Scientist: How does a binder grip a helical surface where leucines and a phenylalanine sit among lysines and glutamates? It has to cover greasy side chains while accommodating their charged neighbours. That is the problem on cell division protein ZapA from Bacteroidia, and the binder is a nanobody.

The target is: MDIKNEELRDVCVEALDCLNKPGNGAYDELKSKLEYVIGSYNYDKNPVGLFEIGHLALAALEEISADKPRKVKKVLLKNLKESLLQKVEA

The starting nanobody is: QLQLVESGGGLVQAGGSMRLSCAASGSLSHYIVGWHRQAPGKQRELVAAILGDVTRYDDSVKGRFTISRDNTKNTVYLQMNSLKVEDTAVYYCARGISLGRNGPDYWGQGTQVTVSS

Structure prediction before any mutation:
């Protein structure tokens, strides 16, 4: 078990929770992808989807933060970036 | 397709400093950009990486190297201080969604850094 991959999954869950707040309906496709890759990781522990969709989540949260900074916690953005910036040997 | 062009390499004496630049032909926003290096007879290794305002360094360069970015120029820099002979390598800029040898989707051509004693 890779502790850093568990941390990435956890921060992706937090990102999904943030996107589920009211006013974020434009991100419904991204939310669905996040739900899928979180569930897929929980099943087989393959983090590839978390990295791919995590980068899309980061972009979305930064768009939201640029428009309404108080809708996105700065610590969430930092933690997501740190988790995505982990070394993965393929 | 995205192109990455490194510059700033050359010959420098040990203890000296050098700044590498990586200019991108397109946006680097929301991607990991990394500097990798390959010394003769060795495998390419990650030196430093940046995602937004978050950075990561290999232990061998911490405190000596600084990665930074200028989003207005689509350019990432590697400031190298207190250079050692063992820093001699070809330095490559790379972009991707994850780190590692198979993580980057675009690579530059590399720039030679030679540190003389």
């Amino acid at each position: 078990m890779d502790i850093k991959n568990e941390e990435l999954r956890d921060v992706c869950v937090e990102a999904l929770d943030c996107l589920n707040k009211p006013g974020n309906g434009a991100y419904d496709e991204l939310k669905s992808k996040l739900e899928y890759v979180i569930g897929s990781y929980n099943y087989d522990k393959n983090p590839v989807g978390l990295f791919e969709i995590g980068h899309l989540a980061l972009a979305a949260l930064e768009e939201i933060s640029a428009d309404k900074p108080r809708k996105v916690k700065k610590v969430l953005l930092k933690n997501l970036k740190e988790s995505l910036l982990q070394k993965v040997e393929a | 397709q995205l192109q990455l062009v490194e510059s700033g390499g050359g010959l420098v004496q040990a203890g000296g400093s050098m700044r590498l630049s990586c200019a991108a032909s397109g946006s680097l926003s929301h991607y990991i950009v990394g500097w990798h290096r390959q010394a003769p007879g060795k495998q390419r290794e990650l030196v430093a990486a940046i995602l937004g305002d978050v950075t990561r360094y290999d232990d061998s360069v911490k405190g000596r190297f600084t990665i930074s970015r200028d989003n207005t120029k689509n350019t990432v820099y590697l400031q190298m201080n207190s250079l050692k002979v063992e820093d001699t390598a070809v330095y490559y800029c790379a972009r991707g969604i994850s780190l590692g040898r198979n993580g980057p989707d675009y690579w530059g051509q590399g720039t030679q850094v030679t540190v003389s004693s």

Colleague: Every structure and binding change here is computed from modelled interfaces, not measured. Numbering runs sequentially along each chain, without an antibody scheme. Each candidate mutates the incumbent, the best nanobody so far.

Scientist: In CDR1, His30 touches target Ala59 and hydrogen-bonds to Glu62, with a backbone hydrogen bond to His55. Does H30N improve, impair or maintain binding?

Colleague: It likely maintains it, and the incumbent stays. Asn30 keeps the target His55 and Ala59 contacts but loses Glu62, suggesting that interaction is dispensable.

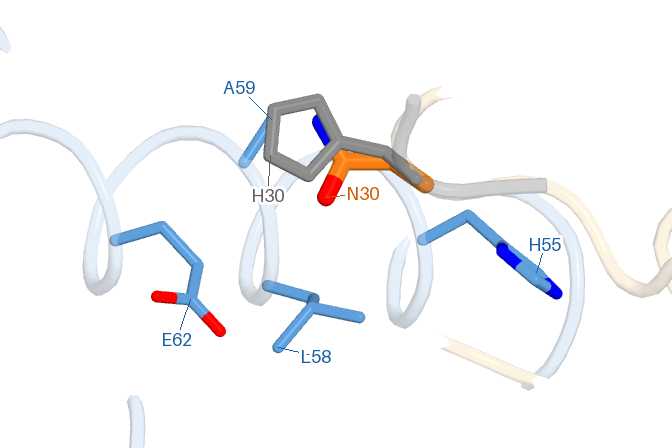
H30N beside target His55, Leu58, Ala59 and Glu62, with the old side chain gray, the new one orange and target residues blue. The close-ups each come from a single predicted structure, whose polar contacts are dashed; the description keeps to bonds found in a majority of the models.

Scientist: Ile97 in CDR3 rests against target Glu52 and His55, with a backbone hydrogen bond to the latter. Would I97P bind more strongly or weakly?

Colleague: More weakly, by prediction. Pro97 retains only packing against target His55. Proline lacks an amide hydrogen and restricts the backbone, which may distort this stretch.

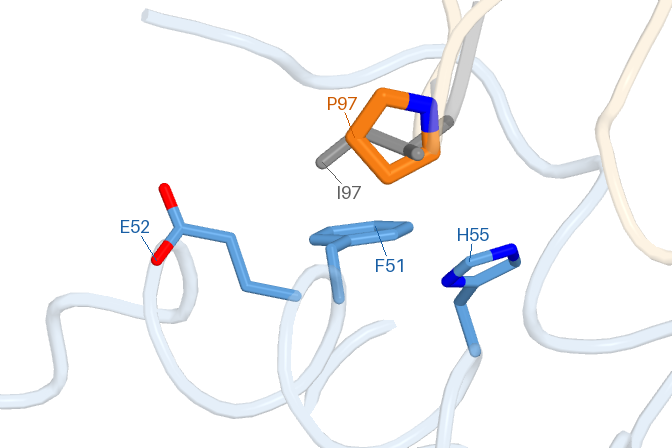
I97P beside target Phe51, Glu52 and His55.

Scientist: Asp53 in CDR2 forms a salt bridge with target Lys81. True or false: D53H boosts affinity.

Colleague: False; predicted affinity drops sharply. No reliable bound arrangement emerges, plausibly because a mostly neutral histidine cannot replace the charge pairing.

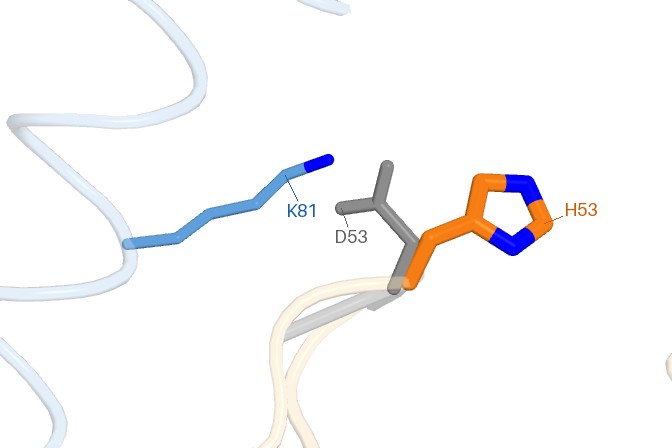
D53H beside target Lys81.

Scientist: Leu51 in CDR2 nestles among target His55, Leu58, Lys81, Leu84 and Leu85. Should I prioritize L51V?

Colleague: No, predicted binding falls. The complex is too uncertain to read contacts from, but valine may be too short to fill that patch.

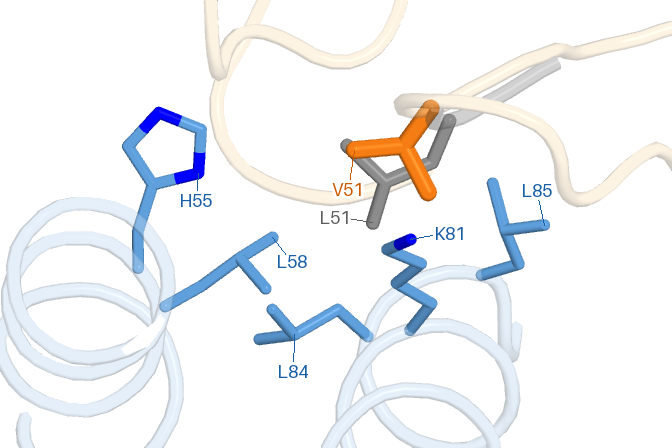
L51V among target His55, Leu58, Lys81, Leu84 and Leu85.

Scientist: Arg101 in CDR3 has no lasting target contact. Does R101P damage the interface?

Colleague: No, it likely benefits binding, and this becomes the incumbent. Pro101 has no lasting partner either, so contacts don't explain the gain. Perhaps it steadies a useful loop shape.

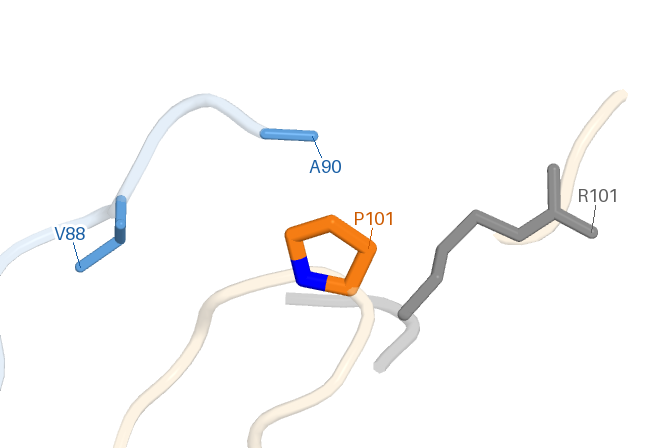
R101P with target Val88 and Ala90.

Scientist: Gly100 in CDR3 just grazes target Val88. What is your estimate for G100F?

Colleague: Binding likely holds, so glycine stays. Phe100 reaches target Val48, Phe51 and Val88, but target His55 loses its packing with binder Ile32 and Leu51 and its hydrogen bond with binder Ile97. Gains and losses may cancel.

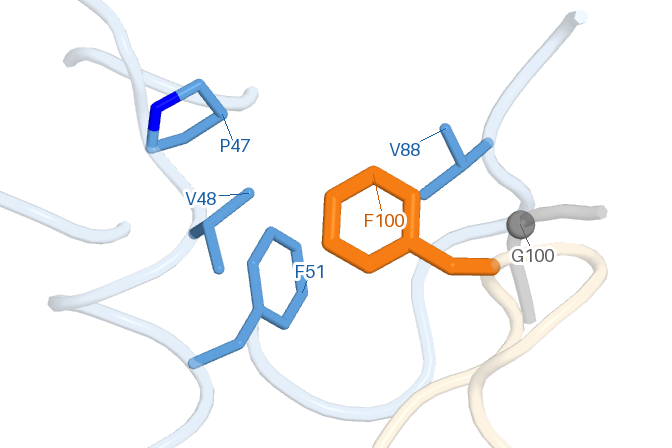
G100F with target Pro47, Val48, Phe51 and Val88.

Scientist: Ser98 in CDR3 lies against target Phe51. Is S98G a stronger or weaker binder?

Colleague: Weaker, in the model. Gly98 loses that contact, and binder Leu99 loses target Gln86. Reduced packing and a looser loop may outweigh the relief of binder Arg56 no longer lying near the like-charged target Lys4.

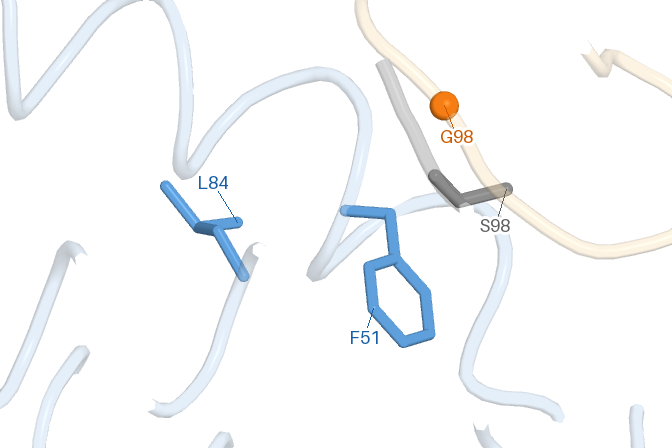
S98G with target Phe51 and Leu84.

Scientist: Back to the binder's Pro101, which has no regular target partner. True or false: P101E raises affinity.

Colleague: False; expected affinity goes down. Glu101 finds no steady partner either, which fits the idea that proline helps through loop shape.

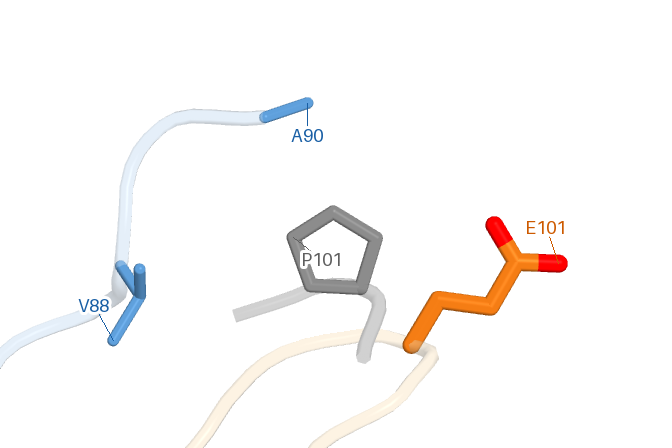
P101E with target Val88 and Ala90.

Scientist: Should I prioritize I97Y, replacing the isoleucine against target Glu52 and His55?

Colleague: No, computed binding falls. Tyr97 keeps both contacts and the backbone hydrogen bond, but binder Leu99 loses target Gln86. The bulky ring may displace the loop.

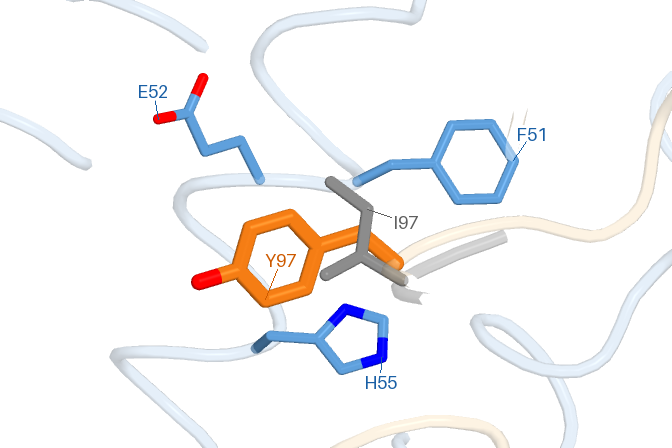
I97Y beside target Phe51, Glu52 and His55.

Scientist: Val54 in CDR2 sits against target Lys81, Glu82 and Leu85. Does V54Q harm the interface?

Colleague: Yes, binding likely suffers badly, and the model cannot place the nanobody reliably. A longer, polar side chain probably fits poorly against leucine and the hydrocarbon stems of the charged residues.

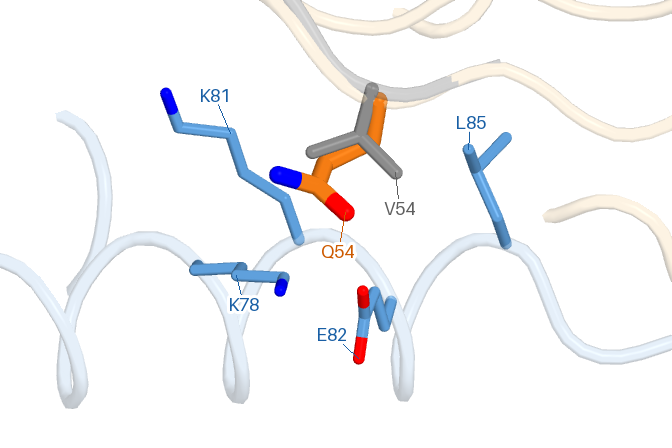
V54Q overlaid on the incumbent's pose, with target Lys78, Lys81, Glu82 and Leu85.

Scientist: Ala49 in CDR2 only brushes target Leu85. Would A49F improve, impair or maintain binding?

Colleague: It likely impairs it severely, leaving no trustworthy complex. Light contact need not mean spare room, and the ring may crowd the interface or the nanobody itself.

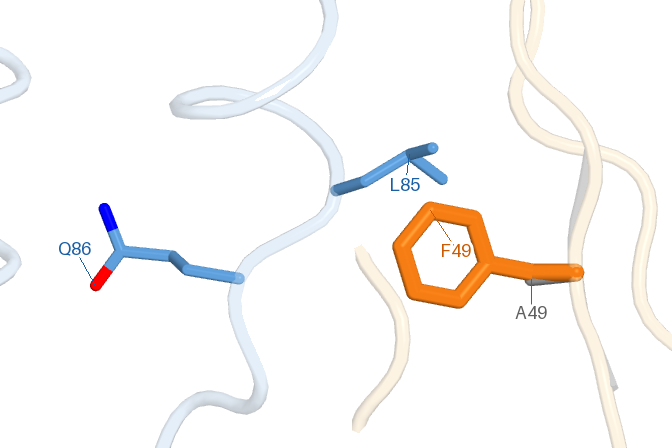
A49F overlaid on the incumbent's pose, with target Leu85 and Gln86.

Scientist: L51Q replaces the leucine amid target His55, Leu58, Lys81, Leu84 and Leu85. Stronger or weaker?

Colleague: Much weaker, by prediction, with no dependable binding geometry. Together with valine's result, that suggests this position needs both leucine's reach and its nonpolar character.

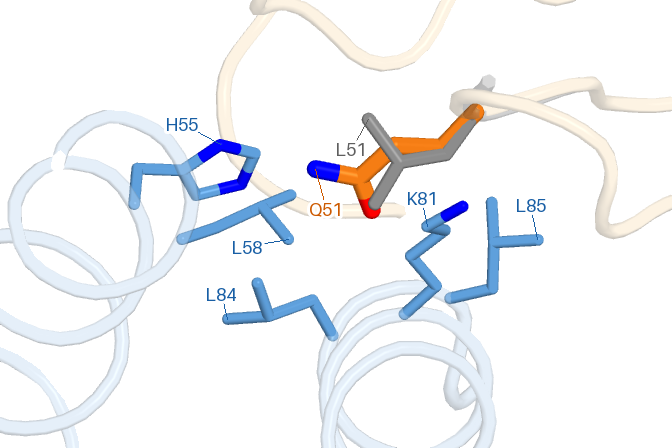
L51Q overlaid on the incumbent's pose, with target His55, Leu58, Lys81, Leu84 and Leu85.

Scientist: True or false: I97V, trimming the side chain against target Glu52 and His55, boosts affinity.

Colleague: False; predicted affinity stays level, and isoleucine remains. Val97 touches target His55 but loses Glu52 and the hydrogen bond, while binder Tyr31 replaces Ile32 and Leu51 against that histidine. Given proline and tyrosine, a compact branched shape may matter more than those individual contacts.

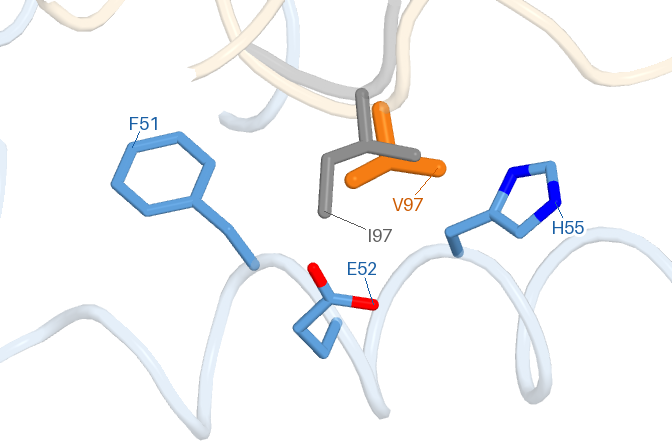
I97V beside target Phe51, Glu52 and His55.

Scientist: Ile32 in CDR1 contacts target His55 and Leu85. Does I32T deserve priority?

Colleague: No, modelled binding falls steeply, and the nanobody's placement becomes uncertain. Smaller, polar threonine probably covers that surface poorly.

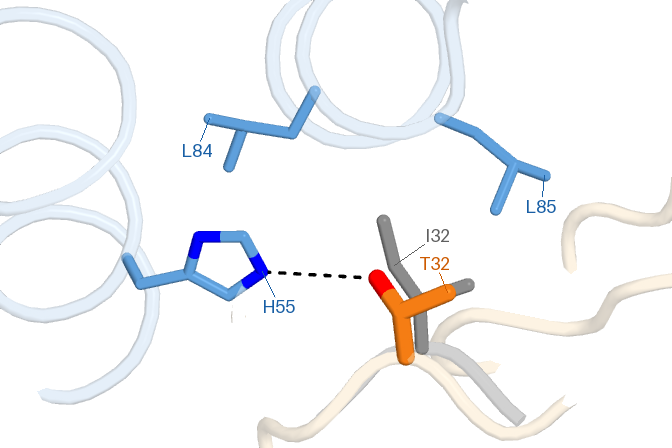
I32T with target His55, Leu84 and Leu85.

Scientist: Pro104 in CDR3 makes no persistent target contact. Can you tell me whether P104F damages the interface?

Colleague: It likely benefits binding, and joins R101P in the incumbent. Phe104 makes no persistent contact either, so the gain is unexplained, though it might support the loop from within the nanobody.

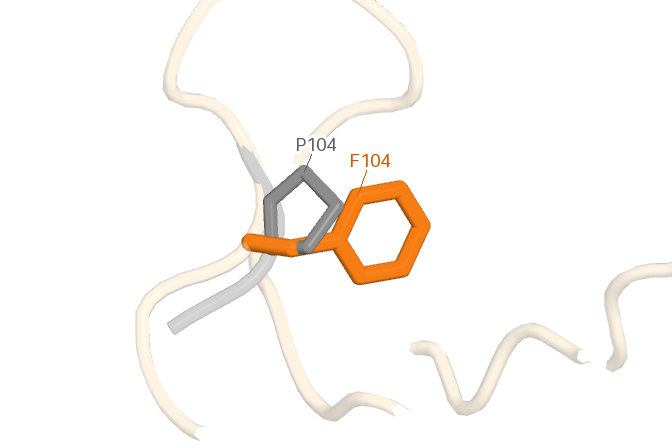
P104F, with no target residue close enough to be drawn.

Scientist: Leu99 in CDR3 currently touches target Leu85 and Lys87. What do you estimate for L99D?

Colleague: It likely improves binding, and is carried forward. Asp99 lies against target Val88, while binder Arg56 gains contact with target Lys87. A negative charge may suit those nearby positive groups, although no salt bridge is predicted.

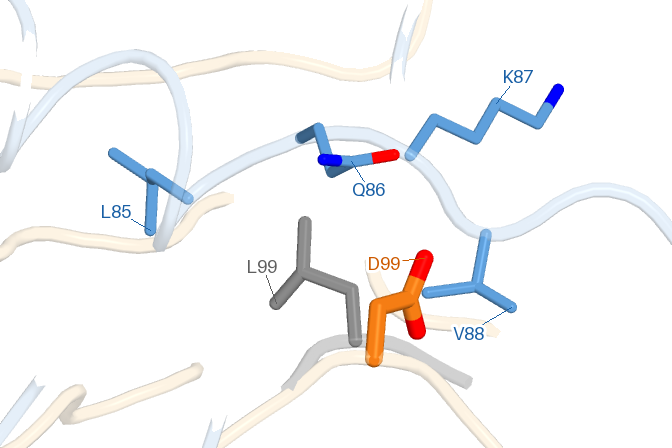
L99D with target Leu85, Gln86, Lys87 and Val88.

Scientist: Arg56 in CDR2 leans on target Leu85 and Lys87 and hydrogen-bonds to the Leu85 backbone. Would R56K be stronger or weaker?

Colleague: Far weaker, the model predicts. Lys56 touches target Leu85 and Glu89 without that hydrogen bond, and target Val88 trades binder Asp99 for Leu46. Charge is conserved, so arginine's reach and hydrogen-bonding geometry probably matter.

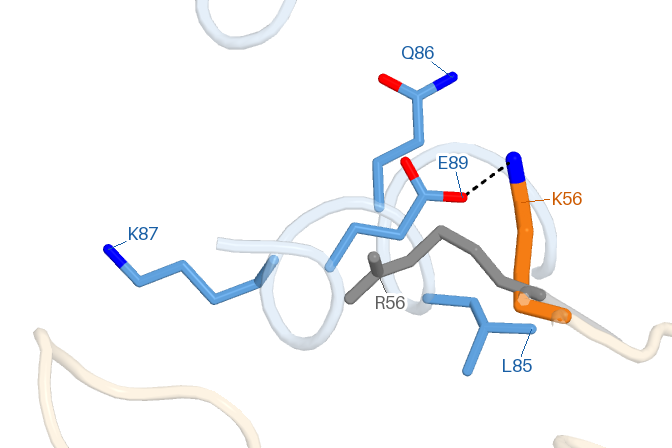
R56K with target Leu85, Gln86, Lys87 and Glu89.

Scientist: The binder's Asp99 rests on target Val88. True or false: D99S increases affinity.

Colleague: False; predicted affinity falls a long way. Ser99 only skims target Leu85, Gln86 and Lys87, and binder Ile97 loses a contact with target Phe51. Aspartate's advantage over leucine therefore seems to involve charge or shape, beyond being smaller and polar.

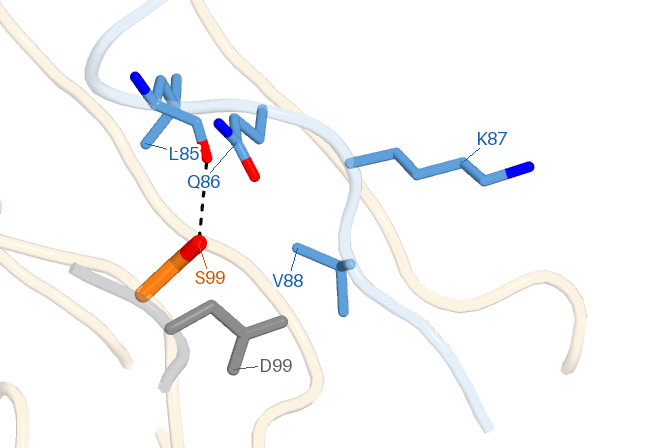
D99S with target Leu85, Gln86, Lys87 and Val88.

Scientist: Which candidate is best overall?

Colleague: L99D+R101P+P104F, which has a confidently modelled interface and is predicted to bind far better than the start.

Its sequence is: QLQLVESGGGLVQAGGSMRLSCAASGSLSHYIVGWHRQAPGKQRELVAAILGDVTRYDDSVKGRFTISRDNTKNTVYLQMNSLKVEDTAVYYCARGISDGPNGFDYWGQGTQVTVSS

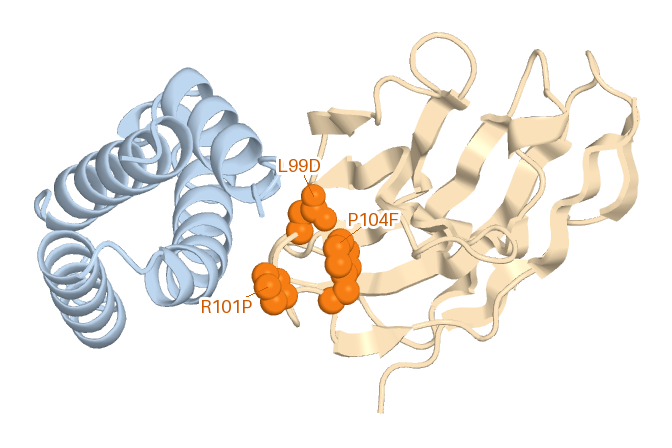
The final complex, with the target pale blue, the binder pale orange and the side chains of L99D+R101P+P104F as orange spheres.

Scientist: So what does this target want from a binder?

Colleague: The predictions favor a nonpolar core of binder Ile32, Leu51 and Val54 around target Leu85, with a small residue at binder position 49. Beside it, they favor binder Asp53 pairing with target Lys81, and binder Arg56 bonding to the target Leu85 backbone. Binder position 30 accepts histidine or asparagine.

In CDR3, they favor isoleucine or valine at 97 against target His55, serine at 98 against target Phe51, and aspartate at 99 against target Val88. Binder Pro101 and Phe104 seem to help indirectly. They argue against shrinking the core or making it polar, removing either aspartate, swapping Arg56 for lysine, and placing aromatic rings at 49 or 97, proline at 97 or glycine at 98.